Interviewer: What surface of the target does the binder cover?

Designer: A face made mostly of strands, with hydrophobic side chains in the middle and polar ones around the edge. The target is a nuclear transport factor 2 family protein from Roseobacteraceae, possibly a single domain, and the 64-residue minibinder lays two helices across it. All structures and binding effects here are computed, not measured.

Interviewer: The target sequence is: MTATLKDVIAEKSRQFEADFAAGDVAALVEGYYTADPVVIGQGIGTFTGPDGASAYFLGAVQDMKTAQLSTTSVQHEGSSAIETGRVVLTPRAGGAGDIHLAYVVVWQNGEDGWKVHMDYFMPAAA

The starting binder is: MESRENRKDIYRKAFRILLELNRQVLAEARDAAAGGEASPEDLERMLRQMEETMDEFYRVFFPD

Predicted starting complex, target first:
Amino acid sequence: MTATLKDVIAEKSRQFEADFAAGDVAALVEGYYTADPVVIGQGIGTFTGPDGASAYFLGAVQDMKTAQLSTTSVQHEGSSAIETGRVVLTPRAGGAGDIHLAYVVVWQNGEDGWKVHMDYFMPAAA
Amino acid sequence: MESRENRKDIYRKAFRILLELNRQVLAEARDAAAGGEASPEDLERMLRQMEETMDEFYRVFFPD
Repeated sequence: MTATLKDVIAEKSRQFEADFAAGDVAALVEGYYTADPVVIGQGIGTFTGPDGASAYFLGAVQDMKTAQLSTTSVQHEGSSAIETGRVVLTPRAGGAGDIHLAYVVVWQNGEDGWKVHMDYFMPAAA
Repeated sequence: MESRENRKDIYRKAFRILLELNRQVLAEARDAAAGGEASPEDLERMLRQMEETMDEFYRVFFPD
């Protein structure tokens, strides 16, 4: 039985959320991203490769308690896909409200299954 | 080769989608500013950050 791409993405998103909440950056990066990812945070920076992605997420999990991902759309293109969606980040520090992001990610289906090669996220309104 | 060009095609589509999403985010920010919730300086910073980051995306995925 073959899961749909939307089902695969949903499962990957739930695993990302669990790894993020656990602060397990190594598992997060290995499980979610390809071997040579590009993570682009609008207004933050560009983080390339597994070391770059790890550097970004090490900081993120120190400041944020949880991340919640919601898929808006998926465009399947052969062995690639473009997903758009939203992220709600809950800060560890009290008093600040949740942070809302929009994202566009490019998924690639390789030897290790579907993983994200490009991740571009930006601020968004609640 | 076709493989390299196909890779660029997916990133061209991603870039177009990013432009549309950025337009939506800007529209929401302008509406908030019209209600007095955001300063002109905040909007200008957002625009500058959007432009700089989209330029970076282009440099990474369409070098030359």

Would changing the binder's Y to K at position 11 and K to R at 13 hurt its grip?

Designer: Yes, predicted binding weakens greatly, with no reliable pose. On the first helix, Y11 originally packs against the target's V106, H117 and M118 and hydrogen-bonds to H117, while K13 forms a salt bridge with the target's E77. Arginine keeps that charge, so I suspect the lysine placed beside hydrophobic residues.

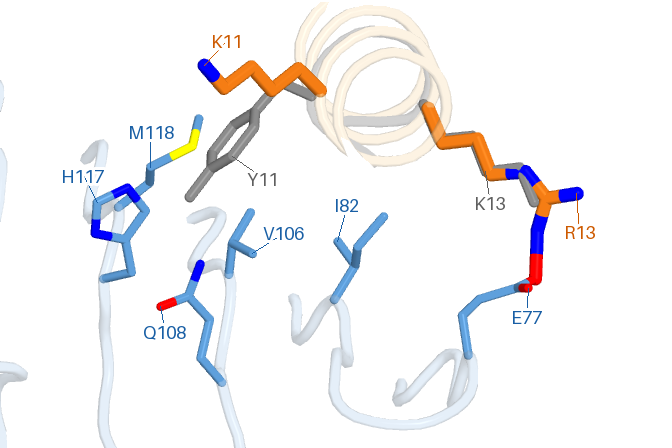
Y to K at 11 and K to R at 13 near the target's E77, V106, H117 and M118, with old side chains gray, new ones orange and target residues blue. Dashes in these pictures mark polar contacts in a single prediction; the discussion ignores those that don't recur across predictions.

Interviewer: Briefly: E to L at position 28, T to L at 53, and binding?

Designer: Severely impaired in the prediction, with no trustworthy pose. E28 only grazes the target's A125, whereas T53, on the second helix, rests against its Q42 and Y120. Leucine may fit that partly polar spot badly.

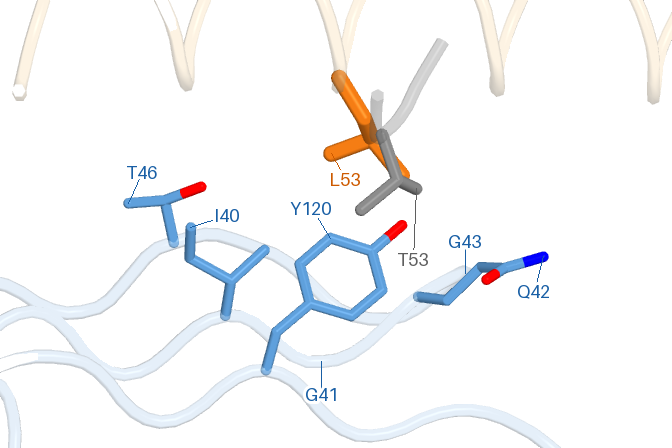
T to L at 53 beside the target's Q42 and Y120.

Interviewer: After A to E at position 14 and M to L at 50, how well does it bind?

Designer: Probably far less well; no dependable pose emerges. A14 sits just above the target's I82, V104, V106 and M118, a greasy place to bury a charge. The loss of M50, which lies against the target's Q42, could also contribute.

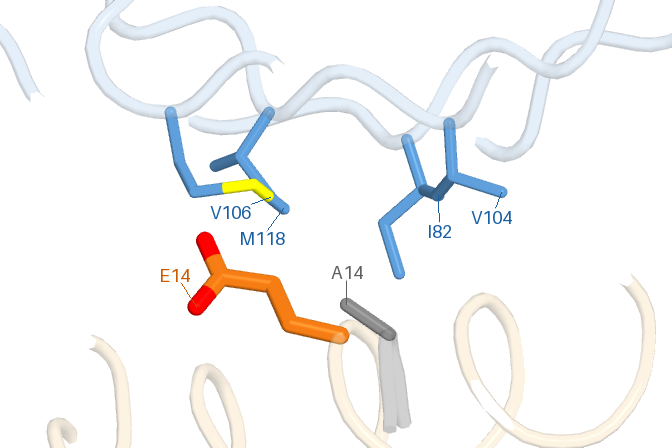
A to E at 14, laid onto the earlier pose, near the target's I82, V104, V106 and M118.

Interviewer: Do A to L at position 14 and E to Y at 56 cost us anything?

Designer: Yes, much of the predicted binding, and any clear pose. Leucine suits the hydrophobic patch under A14 chemically, but its branched shape may not fit. Tyrosine also replaces the acid lying against the target's T46, so the cause is uncertain.

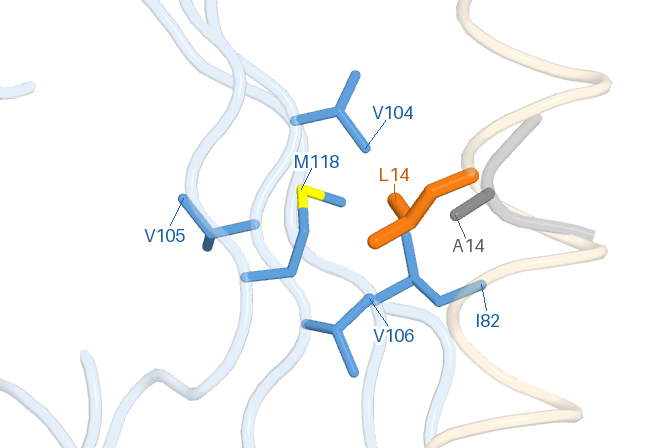
A to L at 14, laid onto the earlier pose, near the target's I82, V104, V106 and M118.

Interviewer: Does binding get worse or better with E to L at position 56 and F to G at 57?

Designer: Much worse, most likely, and the binder's placement becomes uncertain. F57 covers the target's I40, M118 and Y120. Glycine removes that ring and tends to destabilize helices, which could outweigh anything leucine does beside the target's T46.

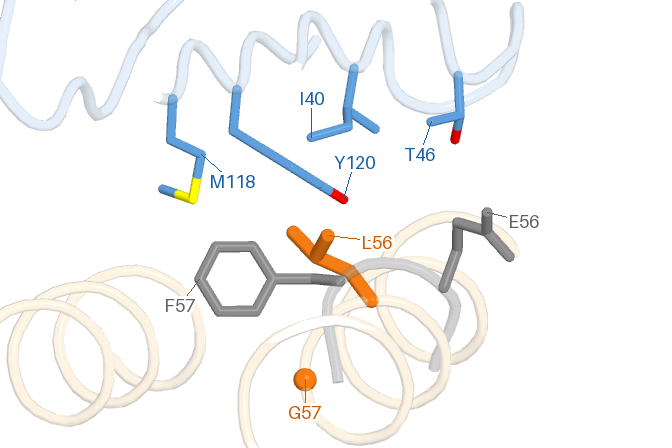
E to L at 56 and F to G at 57 near the target's I40, T46, M118 and Y120.

Interviewer: What's the outcome of Y to D at position 11 and L to P at 21?

Designer: A large predicted reduction, without a credible pose. Aspartate brings a charge toward the target's V106 and M118. Proline replaces a leucine touching the target's M122 and may kink the first helix. Either could be enough.

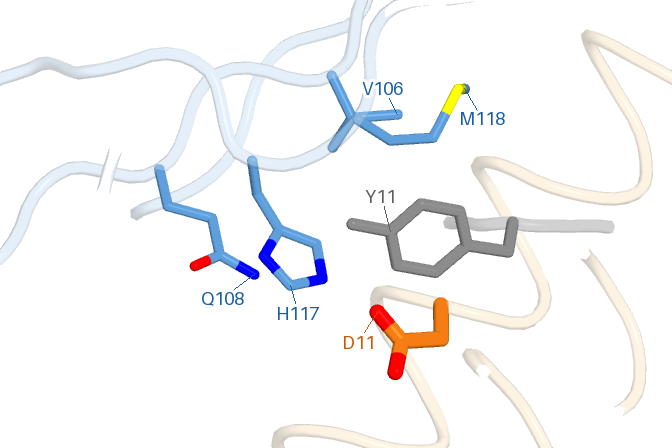
Y to D at 11 near the target's V106, H117 and M118.

Interviewer: Would E to Y at position 28 and T to I at 53 hurt the grip?

Designer: Yes, badly, in a prediction that yields no settled pose. Isoleucine is branched like threonine but larger, and lacks its hydroxyl. Since E28 hardly meets the target, I suspect a poor fit against the target's Q42 and Y120.

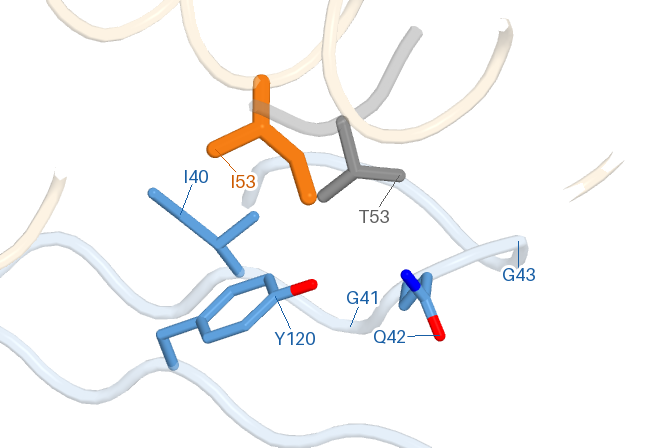
T to I at 53 beside the target's Q42 and Y120.

Interviewer: Briefly: I to A at position 10, Y to R at 11, and binding?

Designer: Predicted to be greatly impaired. I10 nestles among the target's E77, S80, I82 and V106, while alanine merely brushes S80 and I82. R11 keeps the hydrogen bond to the target's H117 and contact with M118 but loses V106. That bond apparently cannot make up for the lost packing.

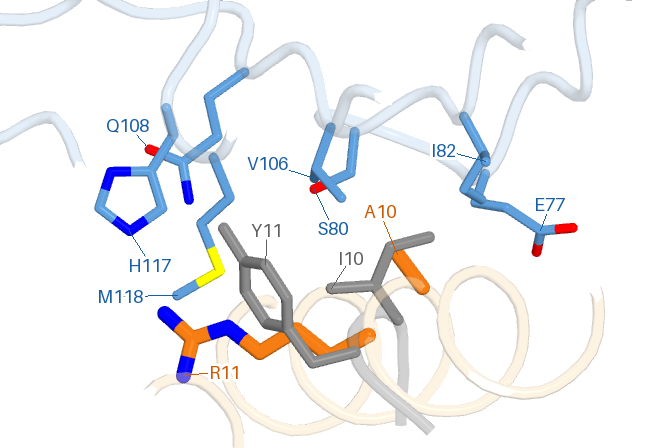
I to A at 10 and Y to R at 11 near the target's S80, I82, V106, H117 and M118.

Interviewer: After Y to I at position 11 and A to M at 14, how well does it bind?

Designer: Probably about as well as before. I11 retains only the target's M118, but M14 now packs against its V104, V106 and M118, perhaps compensating. So position 14 can hold a larger residue, at least flexible methionine alongside a smaller neighbor at 11.

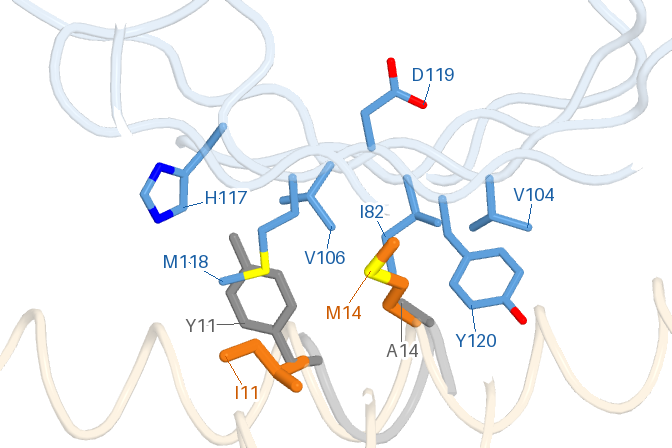
Y to I at 11 and A to M at 14 near the target's V104, V106 and M118.

Interviewer: Do E to L at position 28 and Q to M at 49 cost us anything?

Designer: No, predicted binding holds. L28 skims the target's A125 as glutamate does, and M49 takes over glutamine's contact with the target's G43. With leucine tolerated at 28, position 53 looks responsible for the earlier loss when both became leucine.

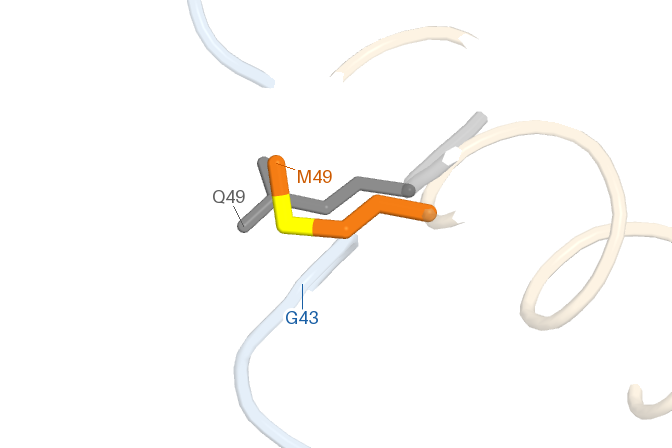
Q to M at 49 beside the target's G43.

Interviewer: Is binding worse or better with Y to M at position 11 and Q to R at 49?

Designer: Most likely neither. M11 gives up the target's H117 but keeps V106 and M118, and R49 still meets the target's G43. Hydrophobic packing at 11 seems to matter more than the hydrogen bond. The starting binder remains the best design so far.

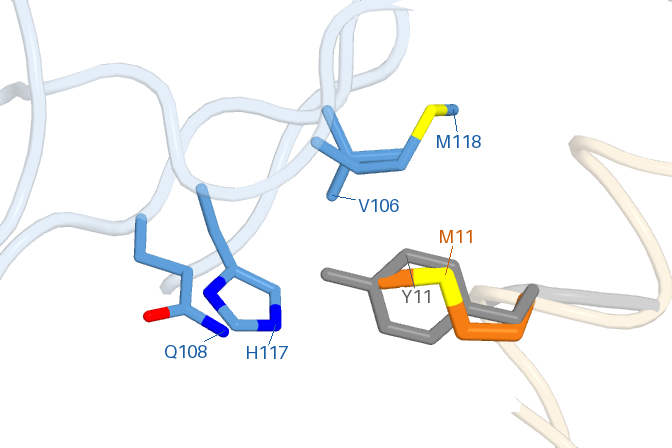
Y to M at 11 near the target's V106, H117 and M118.

Interviewer: What's the outcome of M to Q at position 50 and E to D at 56?

Designer: A predicted improvement, and both changes carry forward. Q50 keeps methionine's contact with the target's Q42, now pairing polar with polar. The shorter D56 hydrogen-bonds to the target's T46, where glutamate only packs. Either may help, even though the binder's F57 loses contact with the target's Y120.

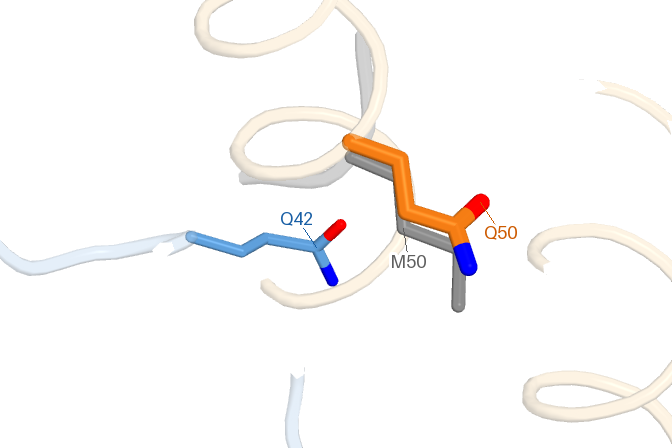
M to Q at 50 beside the target's Q42.

Interviewer: Would adding I to V at position 17 and Q to E at 49 hurt the grip?

Designer: No, predicted binding improves, making this the best design so far. V17 keeps the target's I82 and V104, and E49 reaches its Q42 as well as G43. The binder's L21 gains the target's Y103 and V104, and V25 gains A124, though I10 loses V106. The smaller valine may let the helix settle differently, but neither change is tested alone.

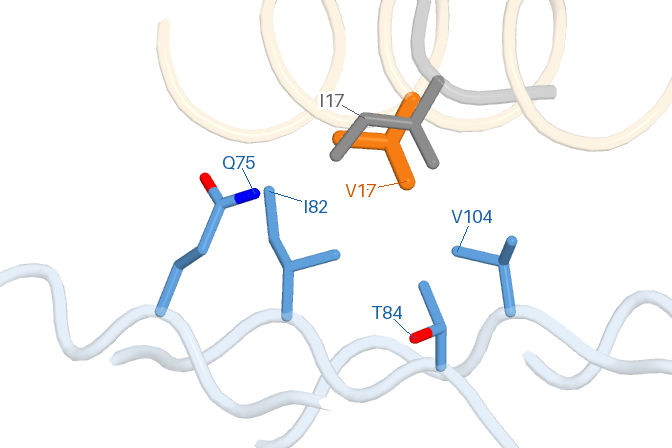
I to V at 17 near the target's I82 and V104.

Interviewer: Briefly: A to Y at position 29, T to G at 53, and binding?

Designer: Impaired, by the prediction. Y29 makes a new contact with the target's A124, but V25 loses its own. G53 leaves the target's Q42 and scarcely reaches Y120, and the binder's M54 loses its packing and backbone hydrogen bond to Y120. Glycine is probably too small and flexible here.

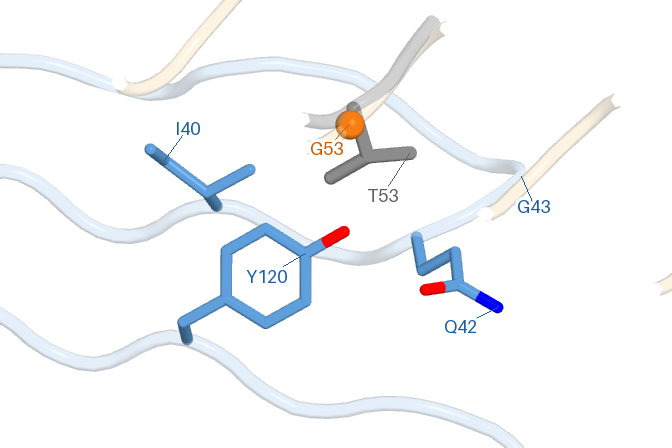
T to G at 53 near the target's Q42 and Y120.

Interviewer: After M to K at position 54 and D to Q at 64, how well does it bind?

Designer: Probably far less well than the best design so far. K54 keeps the backbone hydrogen bond to the target's Y120 but loses methionine's packing there. Position 64, at the binder's tail, has no stable target contact either way, so lysine is the likelier cause.

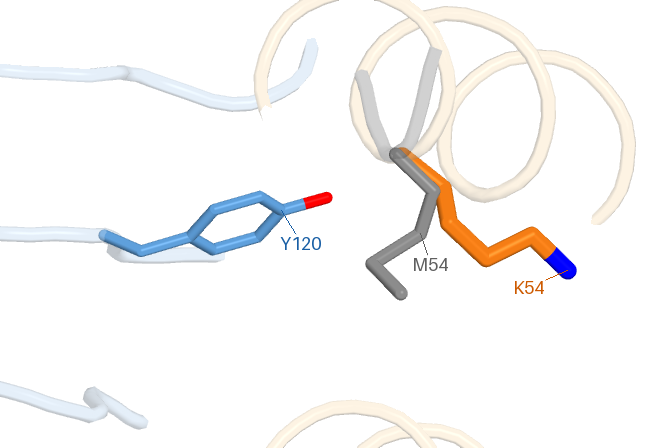
M to K at 54 beside the target's Y120.

Interviewer: Do L to M at position 18 and M to L at 46 cost us anything?

Designer: Yes, a large loss is predicted. The local contacts don't explain it: M18 still meets the target's V104 and Y120, and the binder's position 46 stays marginal near the target's Q42. Elsewhere, the target's Y120 gains a hydrogen bond from N22 but loses F57 and the backbone bond from M54, suggesting the helices shift.

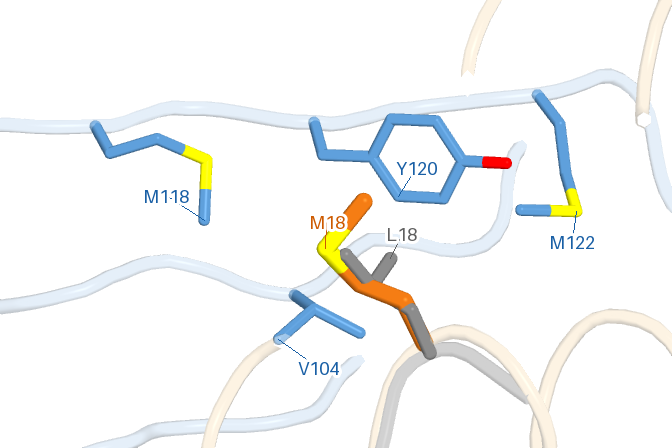
L to M at 18 near the target's V104 and Y120.

Interviewer: Which design is best overall?

Designer: The one with I to V at 17, Q to E at 49, M to Q at 50 and E to D at 56. It has a confident modelled interface and is predicted to bind far better than the start: MESRENRKDIYRKAFRVLLELNRQVLAEARDAAAGGEASPEDLERMLREQEETMDDFYRVFFPD

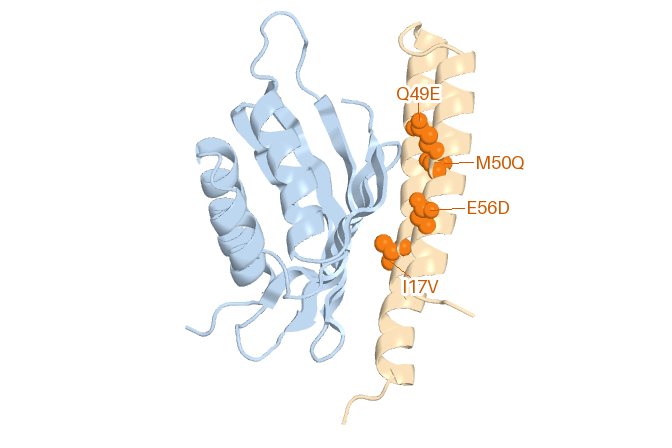
The final complex, with the target pale blue, the binder pale orange and the changed side chains as orange spheres.

Interviewer: What does this target want from a binder?

Designer: The predictions favor hydrophobic cover for its strands. On the first helix, I10, V17, L18 and L21 cover the target's I82, V104, Y120 and M122, while position 11 suits tyrosine or another hydrophobic residue against M118. On the second, M54, F57, V60 and F61 cover the target's V38, I40, M118 and Y120.

At the edge they favor polar residues: K13 by the target's E77, E49 and Q50 by Q42, and D56 by T46, though its hydrogen bond is not consistently present. Position 53 does best as threonine, with both bulkier hydrophobics and glycine disfavored.

Avoid charges at 11, 14 and 54, shrinking I10 or F57, and proline or glycine within the helices. These lessons come from paired changes, so each is an inference.